Client: This site puts three tryptophans, Trp16, Trp18 and Trp21, on strands that also carry Lys14, Asp20, Glu36 and Glu44. A binder has to cover greasy rings, answer charges of both signs and satisfy exposed strand backbone. The target is the DUF6294 domain-containing protein from Candidatus Rokubacteria bacterium, and the binder is a 93-residue miniprotein.
Target sequence: MAIFPSVGGRRGFKSWTWSDWTIGDLHLEYGTLTLESRGRAHFECVTYTTRRNGPDHWWAGFSLETREGVKLHAEPPRAGIAMPDDGPGVRYRWSFDFSYEASNFARIARVVQNAAR
Starting binder sequence: RIVLDDEGDVAVFKRKDGDYLFVILQFFENEDSDDEDIYIVNIASFIRSKDGKLKKMKFNKVKVTKKKKEEVKKKFDKAETEKELNDVLKSLK

Modelled complex:
């Protein structure tokens, strides 16, 4: 069960959103990573493939870092949902959560997504 | 790999049905233009249920002037209701 213990508008969250990222036949249309100050992270995205004869997976991992690039958390890549259909306009929406050390929330200023390993 | 150096502005509102609305605005300089006054704003929104299930993802990109960016950012930070938030988002269209 995922819970948002502090719902008071804006404090206790950090978020990044990006789009239009391609690695070979794997495409991320857009993605959003949201960090909660309690040490929970939520990634969501829309992906698609242009490779025939699937299934393909967008693999997503994350490095949460200080502005200077010091790594505070490494989330190993994991496969997203299977993308068996490369038809025009076919899009796949999926998400996952992970945990990081809550005391690092204030210092996290940079996110690196490691995808398509 | 992709590197994201600037965080977005985040608003989270609890809805009457107990779901949570998330809206993220993230501004980027328009690298395809020499015009310093043009920004791209990524607008992401989604709803999560109390058990954490994802609902209703939306994403848009909009070009805005620096003046509009500052105006929208101020209004976004001050929005206290979902209606006020939606009014800010409508102003981007």
């Amino acid at each position: 069960m995922a819970i948002f213990p502090s719902v008071g508008g804006r404090r206790g969250f950090k978020s990044w959103t990006w789009s239009d990222w391609t690695i070979g036949d794997l495409h991320l249309e857009y993605g959003t990573l949201t960090l909660e100050s309690r040490g929970r992270a939520h990634f969501e995205c829309v992906t698609y493939t242009t490779r025939r004869n699937g299934p393909d997976h967008w693999w997503a991992g994350f490095s949460l870092e200080t502005r200077e690039g010091v790594k505070l958390h490494a989330e190993p890549p994991r496969a997203g949902i299977a993308m068996p259909d490369d038809g025009p306009g076919v899009r796949y929406r999926w998400s996952f959560d992970f945990s990081y050390e809550a005391s690092n929330f204030a210092r996290i200023a940079r996110v690196v997504q490691n995808a398509a390993r | 790999r992709i590197v994201l150096d600037d965080e977005g502005d985040v608003a989270v509102f609890k809805r009457k049905d107990g779901d949570y609305l998330f809206v993220i605005l993230q501004f980027f300089e328009n690298e395809d233009s020499d015009d310093e006054d043009i920004y791209i704003v990524n607008i992401a929104s989604f709803i999560r249920s109390k058990d954490g299930k994802l609902k209703k993802m939306k994403f848009n990109k909009v070009k805005v002037t620096k003046k509009k960016k500052e105006e929208v950012k101020k209004k976004f930070d001050k929005a206290e209701t979902e209606k006020e938030l939606n009014d800010v988002l409508k102003s981007l269209k």

Consultant: One caution applies throughout: the structures and the binding outcomes alike come from computer prediction, not from measurement. Each trial is compared with the template, meaning the best design so far, which at first is the starting binder.

Client: Take Leu4, in the binder's first strand. Would you classify L4Q as affinity-enhancing, affinity-reducing or neutral?

Consultant: Affinity-reducing, by prediction, so the template stays as it is. Leu4 packs on the target's Trp16, Trp18 and Val111, while its backbone bonds to Trp16 and pairs with Val111. Gln4 keeps the backbone bonds and both tryptophans, and its side chain gains a hydrogen bond to the backbone of Thr17, but it no longer packs on Val111. Probably a polar amide suits this greasy patch less well than leucine does.

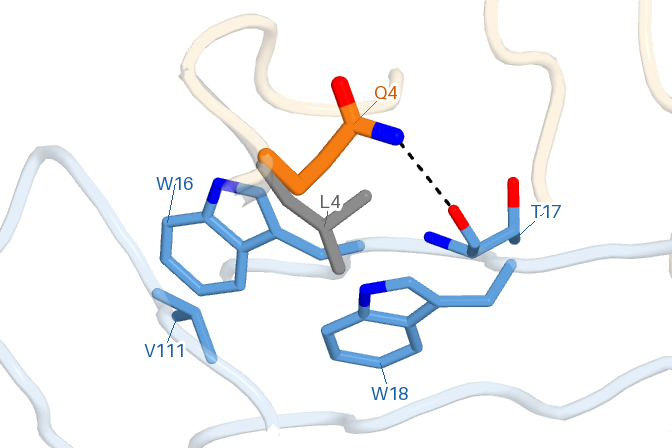
L4Q beside target residues Trp16, Thr17, Trp18 and Val111, with the old side chain gray, the new one orange and the target blue. In every panel, a dashed line is a polar contact in that particular model; the description keeps to bonds found in a majority of the models.

Client: Next is a triple, G8R/F13Y/Q26D, touching a loop, strand 2 and strand 3. What does it do to the strength of the complex?

Consultant: It is predicted to weaken it greatly, and the template is unchanged. In the template, Gly8 pairs backbone to backbone with the target's Ser15, Phe13 lies only lightly against Arg10, and the Gln26 side chain hydrogen-bonds to the backbone of Thr17. The model gives no reliable placement for the variant, so there are no new contacts to read. The three substitutions arrive together, and this trial can't say which of them does the harm.

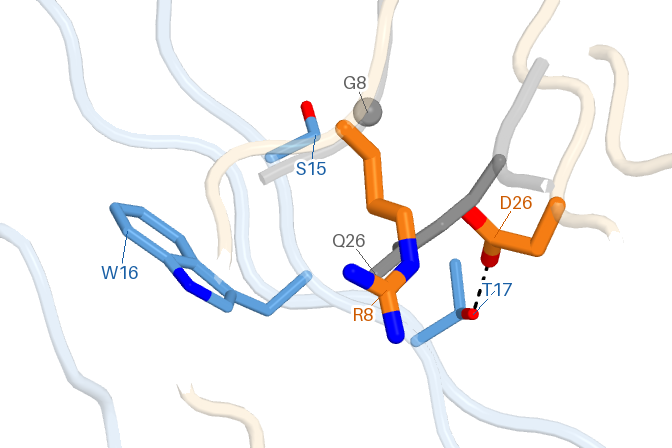
G8R and Q26D beside target residues Ser15, Trp16 and Thr17.

Client: Another triple: Y20N in strand 3, L54Y in strand 5 and M57F in a loop. Does Y20N/L54Y/M57F bind less or more avidly than the template?

Consultant: More avidly, according to the prediction, and it becomes the new template. Tyr20 packs on the target's Phe4, whereas Asn20 has no lasting contact. Leu54 packs only on Glu44; Tyr54 packs on Thr34 and His42 and hydrogen-bonds to Glu36. Met57 packs on Tyr30, Glu44, Cys45 and Arg93, while Phe57 covers Tyr30, Thr32 and Glu44. The binder also shifts, costing Val10 and Val12 some contacts. The likeliest help is Tyr54, whose ring and hydroxyl can serve greasy and polar neighbors at once, but the trial doesn't separate the three.

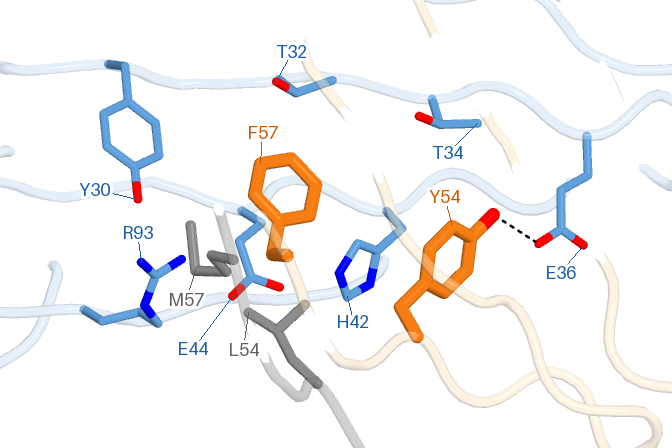
L54Y and M57F beside target residues Tyr30, Thr32, Thr34, Glu36, His42, Glu44 and Arg93.

Client: Now the loop after strand 1. Is E7P something I'd regret ordering, binding-wise?

Consultant: No; binding is predicted to improve, and E7P joins the template. The contacts hardly explain why. Glu7 packs on the target's Lys14 and Trp16, and Pro7 packs on the same two. Elsewhere Ile2 gains packing on Gln113 and Ala44 on Thr17, while Gln26 and Asn42 exchange some of their bonds at Thr17. One possible reason is that proline, being rigid, holds the loop in its bound shape.

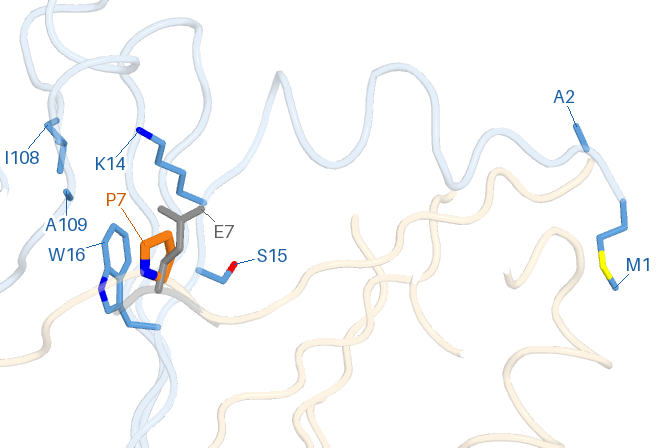
E7P beside target residues Met1, Ala2, Lys14, Ser15, Trp16, Ile108 and Ala109.

Client: Lys61 sits in strand 6. Does K61E impair binding?

Consultant: Yes, severely, in the model's view, so it is not carried forward. Lys61 hydrogen-bonds to the target's Ser19 and forms a salt bridge with Asp20. Glu61 keeps the bond to Ser19 but sets a negative charge beside Asp20's own. That swap of attraction for repulsion is the probable cause.

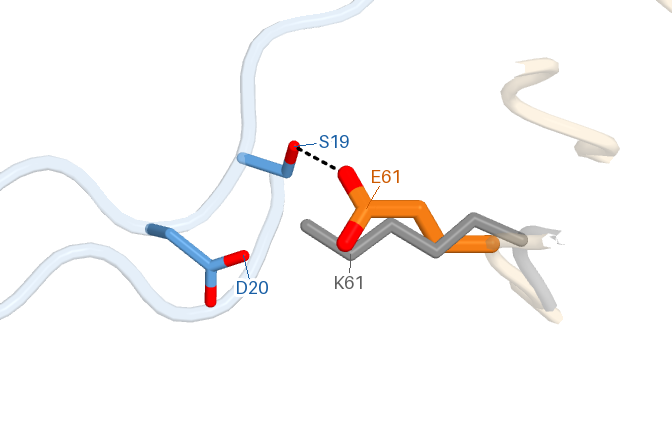
K61E beside target residues Ser19 and Asp20.

Client: Phe28 is in strand 3. How does F28Y compare with the template in its affinity for the target?

Consultant: It is predicted to match the template closely, and the template stays. Phe28 only grazes the target's Thr17. Tyr28 adds a side-chain hydrogen bond to Thr17's backbone, and Leu4 regains packing on Val111. The contacts look richer without a predicted gain, and they don't explain why.

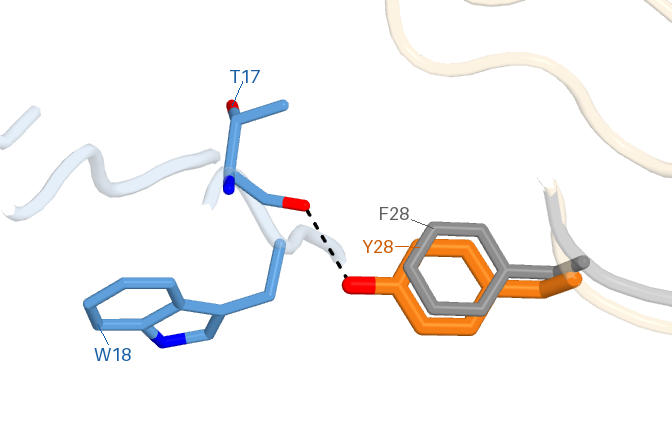
F28Y beside target residues Thr17 and Trp18.

Client: On to Lys14, in strand 2. Would you classify K14I as affinity-enhancing, affinity-reducing or neutral?

Consultant: Affinity-reducing, as modelled, and it is left out. Lys14 lies loosely along the target's Met1, Ala2, Ile3 and Phe4; Ile14 is near Ile3 alone, and only lightly. Farther off, Leu4 loses its backbone bond to Trp16 and Ile2 its packing on Gln113. Perhaps the shorter isoleucine simply reaches less of the target's first residues.

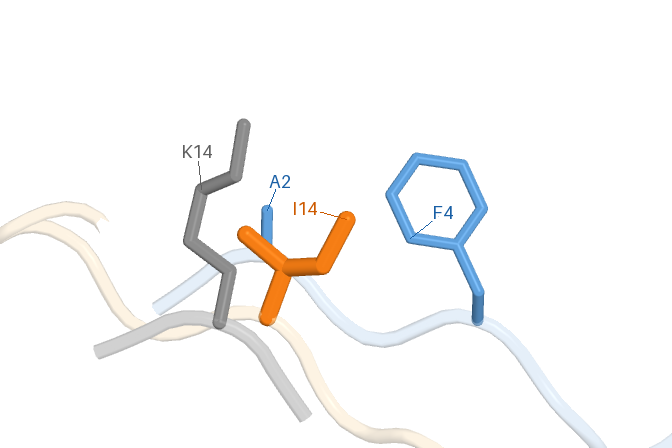
K14I beside target residues Ala2 and Phe4.

Client: Glu80 lies in a loop near the C-terminal end. What does E80D do to the strength of the complex?

Consultant: Nothing notable is expected, and the template is kept. Neither Glu80 nor Asp80 holds a lasting contact with the target, and the negative charge is the same. A small change of length away from the interface plausibly has little to act on.

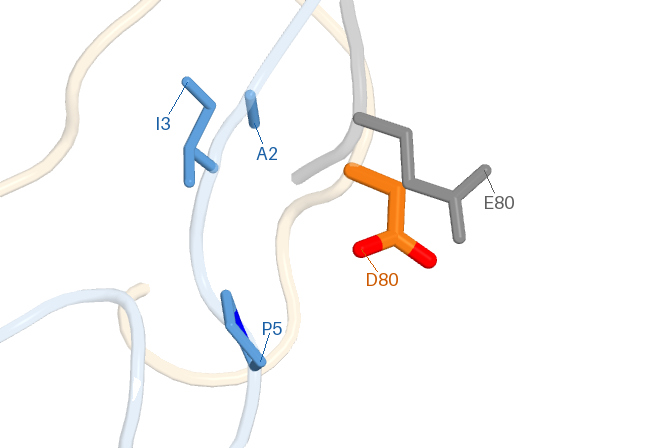
E80D beside target residues Ala2, Ile3 and Pro5.

Client: Back to Gly8, this time alone. Does G8H bind less or more avidly than the template?

Consultant: Far less avidly, by prediction, so glycine remains. His8 keeps the backbone pairing with the target's Ser15 and even adds packing on Trp16 and Thr17, plus a side-chain hydrogen bond to Thr17's backbone. In exchange, Asn42 loses its own bond to that backbone and Ala44 its packing on Thr17. The inference is crowding: a bulky ring at position 8 seems to displace neighbors that already serve Thr17.

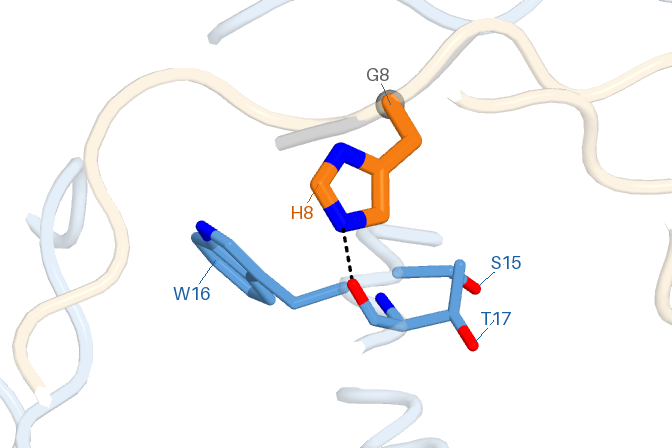
G8H beside target residues Ser15, Trp16 and Thr17.

Client: Ile2 is in strand 1. Is I2L something I'd regret ordering?

Consultant: Not really; predicted binding is unchanged, and the template stands. Ile2 packs on the target's Trp18, Trp21 and Gln113 and pairs with Gln113 through the backbone. Leu2 gives up only the packing on Gln113. The two side chains are equally greasy and alike in size, which probably accounts for the tie.

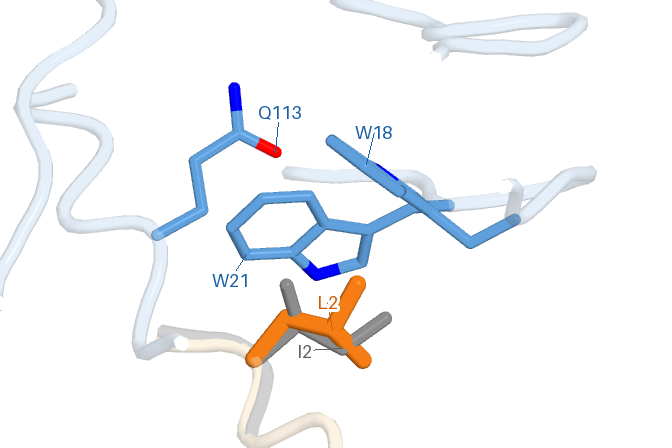
I2L beside target residues Trp18, Trp21 and Gln113.

Client: Asp6 sits in the loop just before Pro7. Does D6E impair binding?

Consultant: No; binding is predicted to be left intact, though the template is not replaced. That is surprising, because Asp6 has a salt bridge with the target's Arg67, backbone pairing with Ala109 and a backbone bond to Trp16. Glu6 shows only the last of these, and Leu4 loses its backbone bond to Trp16 too. The contacts don't explain the tie.

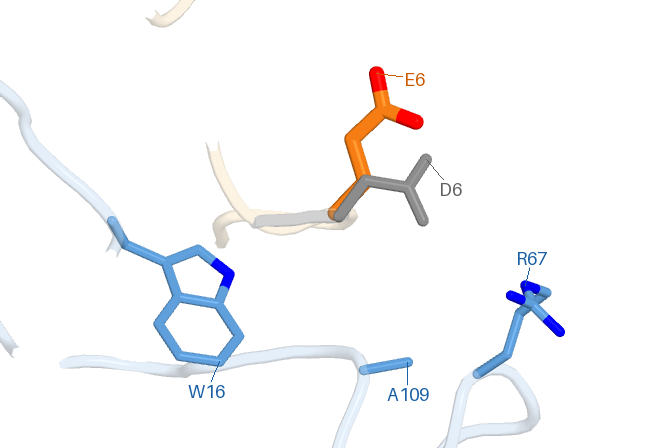
D6E beside target residues Trp16, Arg67 and Ala109.

Client: A triple again: R1Q at the start of the chain, F59S in strand 6 and E80S in the late loop. How does R1Q/F59S/E80S compare with the template?

Consultant: It falls far short in predicted affinity and is dropped. Arg1 packs on the target's Val112 and Asn114 despite the like charge of Arg110 nearby; Gln1 keeps only Val112. Phe59 packs on Ser19 and Tyr30, and Ser59 touches Tyr30 alone. Ser80 lies lightly near Ala2 and Ile3, where Glu80 has no lasting contact. Lys61 also loses its bond to Ser19. Serine's small size at position 59 may be the main cost, but the substitutions aren't tested apart.

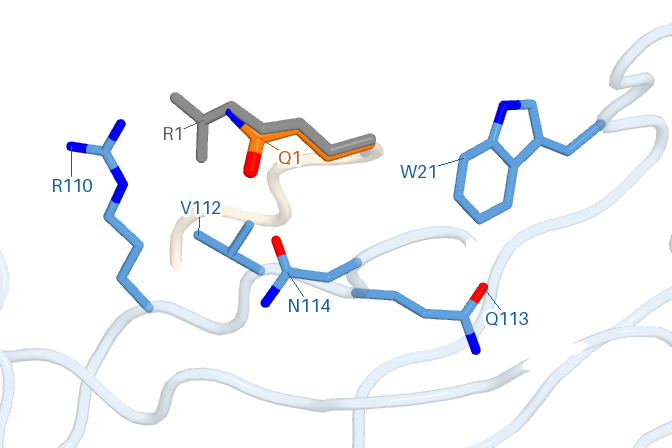
R1Q beside target residues Trp21, Arg110, Val112, Gln113 and Asn114.

Client: Position 54 now carries tyrosine, in strand 5. Would you classify Y54R as affinity-enhancing, affinity-reducing or neutral?

Consultant: Strongly affinity-reducing, the model suggests, so Tyr54 stays. Tyr54 packs on the target's Thr34 and His42 and hydrogen-bonds to Glu36. Arg54 keeps only His42, and despite its positive charge it shows no contact with Glu36. Phe46 and Phe57 also lose packing, on Thr34 and Thr32 respectively. Arginine has no aromatic ring to put in tyrosine's place, which may be what costs it here.

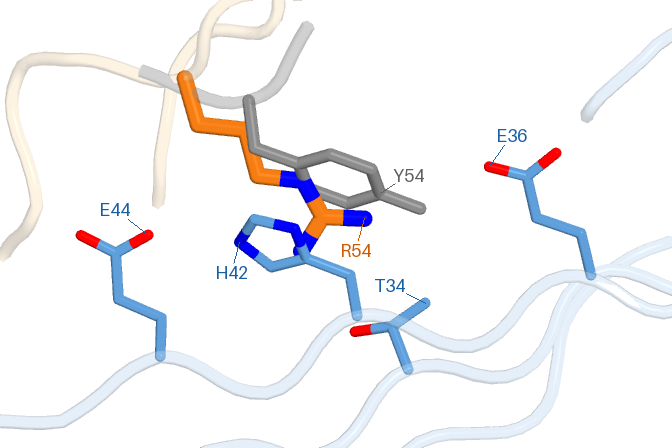
Y54R beside target residues Thr34, Glu36, His42 and Glu44.

Client: Gln26, in strand 3, appeared earlier within a triple. What does Q26N alone do to the strength of the complex?

Consultant: It is predicted to weaken it, and the template is retained. Asn26 still bonds to the backbone of the target's Thr17, and it adds a bond to the Thr17 side chain and packing there. The one recorded loss is distant: Lys61's bond to Ser19. Asparagine is a carbon shorter than glutamine, but the local contacts don't show why that should hurt.

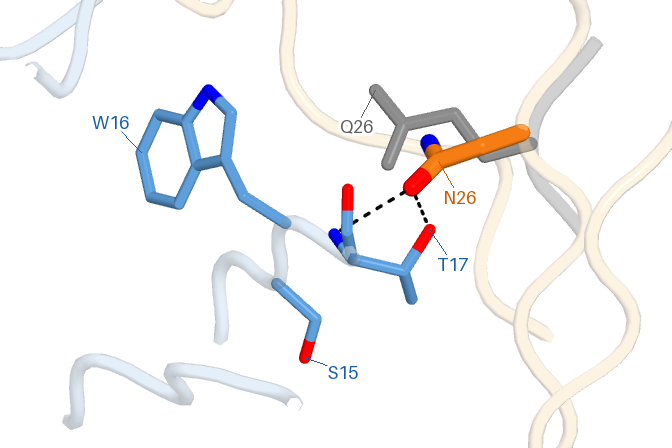
Q26N beside target residues Ser15, Trp16 and Thr17.

Client: Consider D5I in strand 1, N42F in strand 4 and D77Y in the helix. Does D5I/N42F/D77Y bind less or more avidly than the template?

Consultant: Much less avidly, as computed, and none of it is kept. Asp5 sits lightly near the target's Trp16, Ala109 and Arg110; Ile5 is near Trp16 only. Asn42's side chain bonds to Thr17's backbone, whereas Phe42 can only pack on Thr17. Asp77 lies lightly by Arg10, while Tyr77 packs on Val7. Packing by Ile2, Ala44 and Phe46 is lost as well. Phenylalanine's inability to hydrogen-bond through its side chain is one likely cost, but the blame can't be divided.

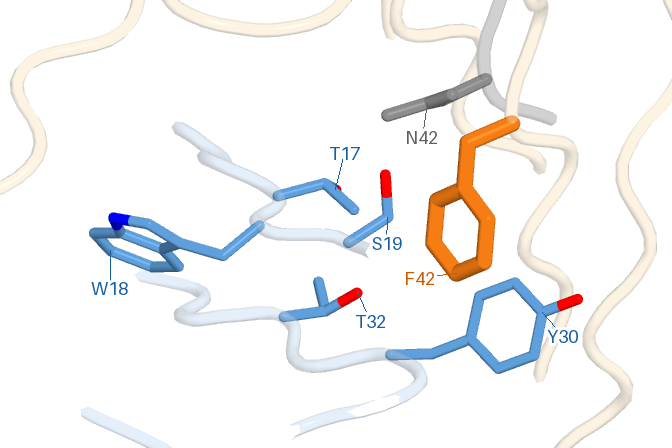
N42F beside target residues Thr17, Trp18, Ser19, Tyr30 and Thr32.

Client: Position 54 again, with the residue the starting binder had there. Is Y54L something I'd regret ordering?

Consultant: Probably; predicted binding gets much worse, and tyrosine stays. Leu54 packs on the target's His42 but loses Thr34 and the hydrogen bond to Glu36, the same two contacts that arginine loses. Phe57 gains packing on Tyr30 and Arg93, which evidently doesn't compensate. Leucine is greasy but has neither ring nor hydroxyl, so it likely can't meet this mixed surface.

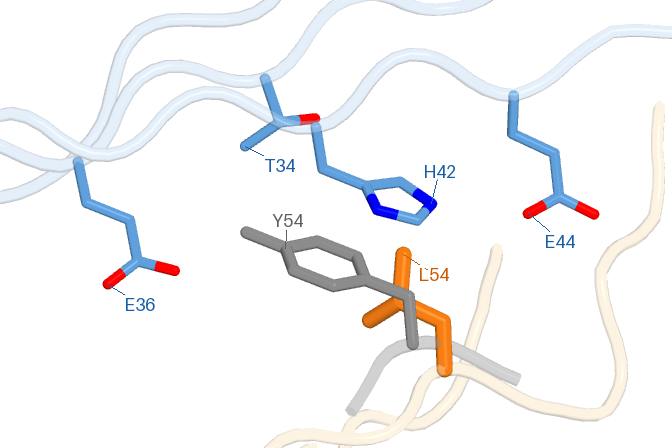
Y54L beside target residues Thr34, Glu36, His42 and Glu44.

Client: Asp9 is in strand 2. Does D9E impair binding?

Consultant: No; the prediction leaves binding intact, with no reason to change the template. Neither Asp9 nor Glu9 has a lasting contact with the target, and the charge is the same, so a neutral result is plausible.

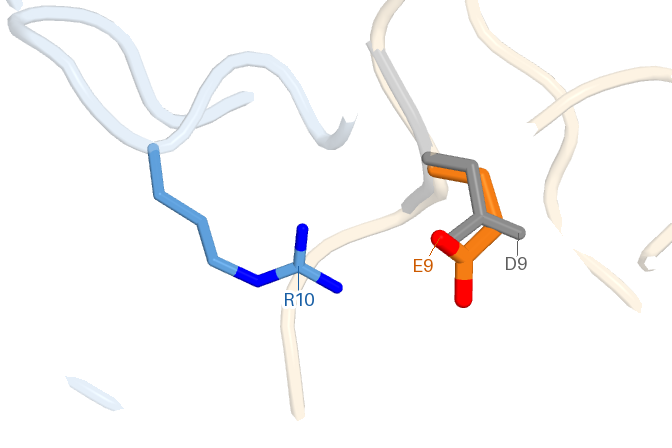
D9E beside target residue Arg10.

Client: Which design is the overall best?

Consultant: The template from the E7P trial, which carries Y20N/L54Y/M57F/E7P. It is predicted to bind far better than the starting binder.
Final binder sequence: RIVLDDPGDVAVFKRKDGDNLFVILQFFENEDSDDEDIYIVNIASFIRSKDGKYKKFKFNKVKVTKKKKEEVKKKFDKAETEKELNDVLKSLK

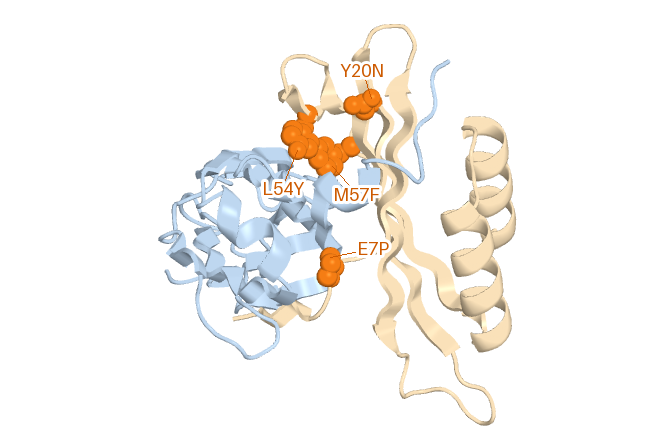
The whole final complex, target pale blue and binder pale orange, with the side chains that differ from the start as orange spheres.

Client: So what does this target want from a binder?

Consultant: The predictions favor a greasy first strand over the tryptophans: leucine at position 4, and isoleucine or leucine at 2. Around Thr17 they favor glutamine at 26, since even asparagine loses ground, and probably asparagine at 42, though that was tested only in a group. Position 8 should stay glycine; histidine there is costly, and arginine was in a group that failed badly. Proline suits position 7.

At the other edge, position 54 wants tyrosine, which reaches Thr34, Glu36 and His42 together; neither leucine nor arginine replaces it. Position 61 wants a positive charge facing Asp20, and lysine beats isoleucine at 14. Phenylalanine at 57 and 59 looks useful, but neither was tested alone.

Avoid negative charge near Asp20, bulk at position 8 and polar swaps at position 4. Expect little from aspartate–glutamate exchanges at 6, 9 and 80, and don't count contacts as proof: F28Y, G8H and Q26N all add some at Thr17 without any predicted gain.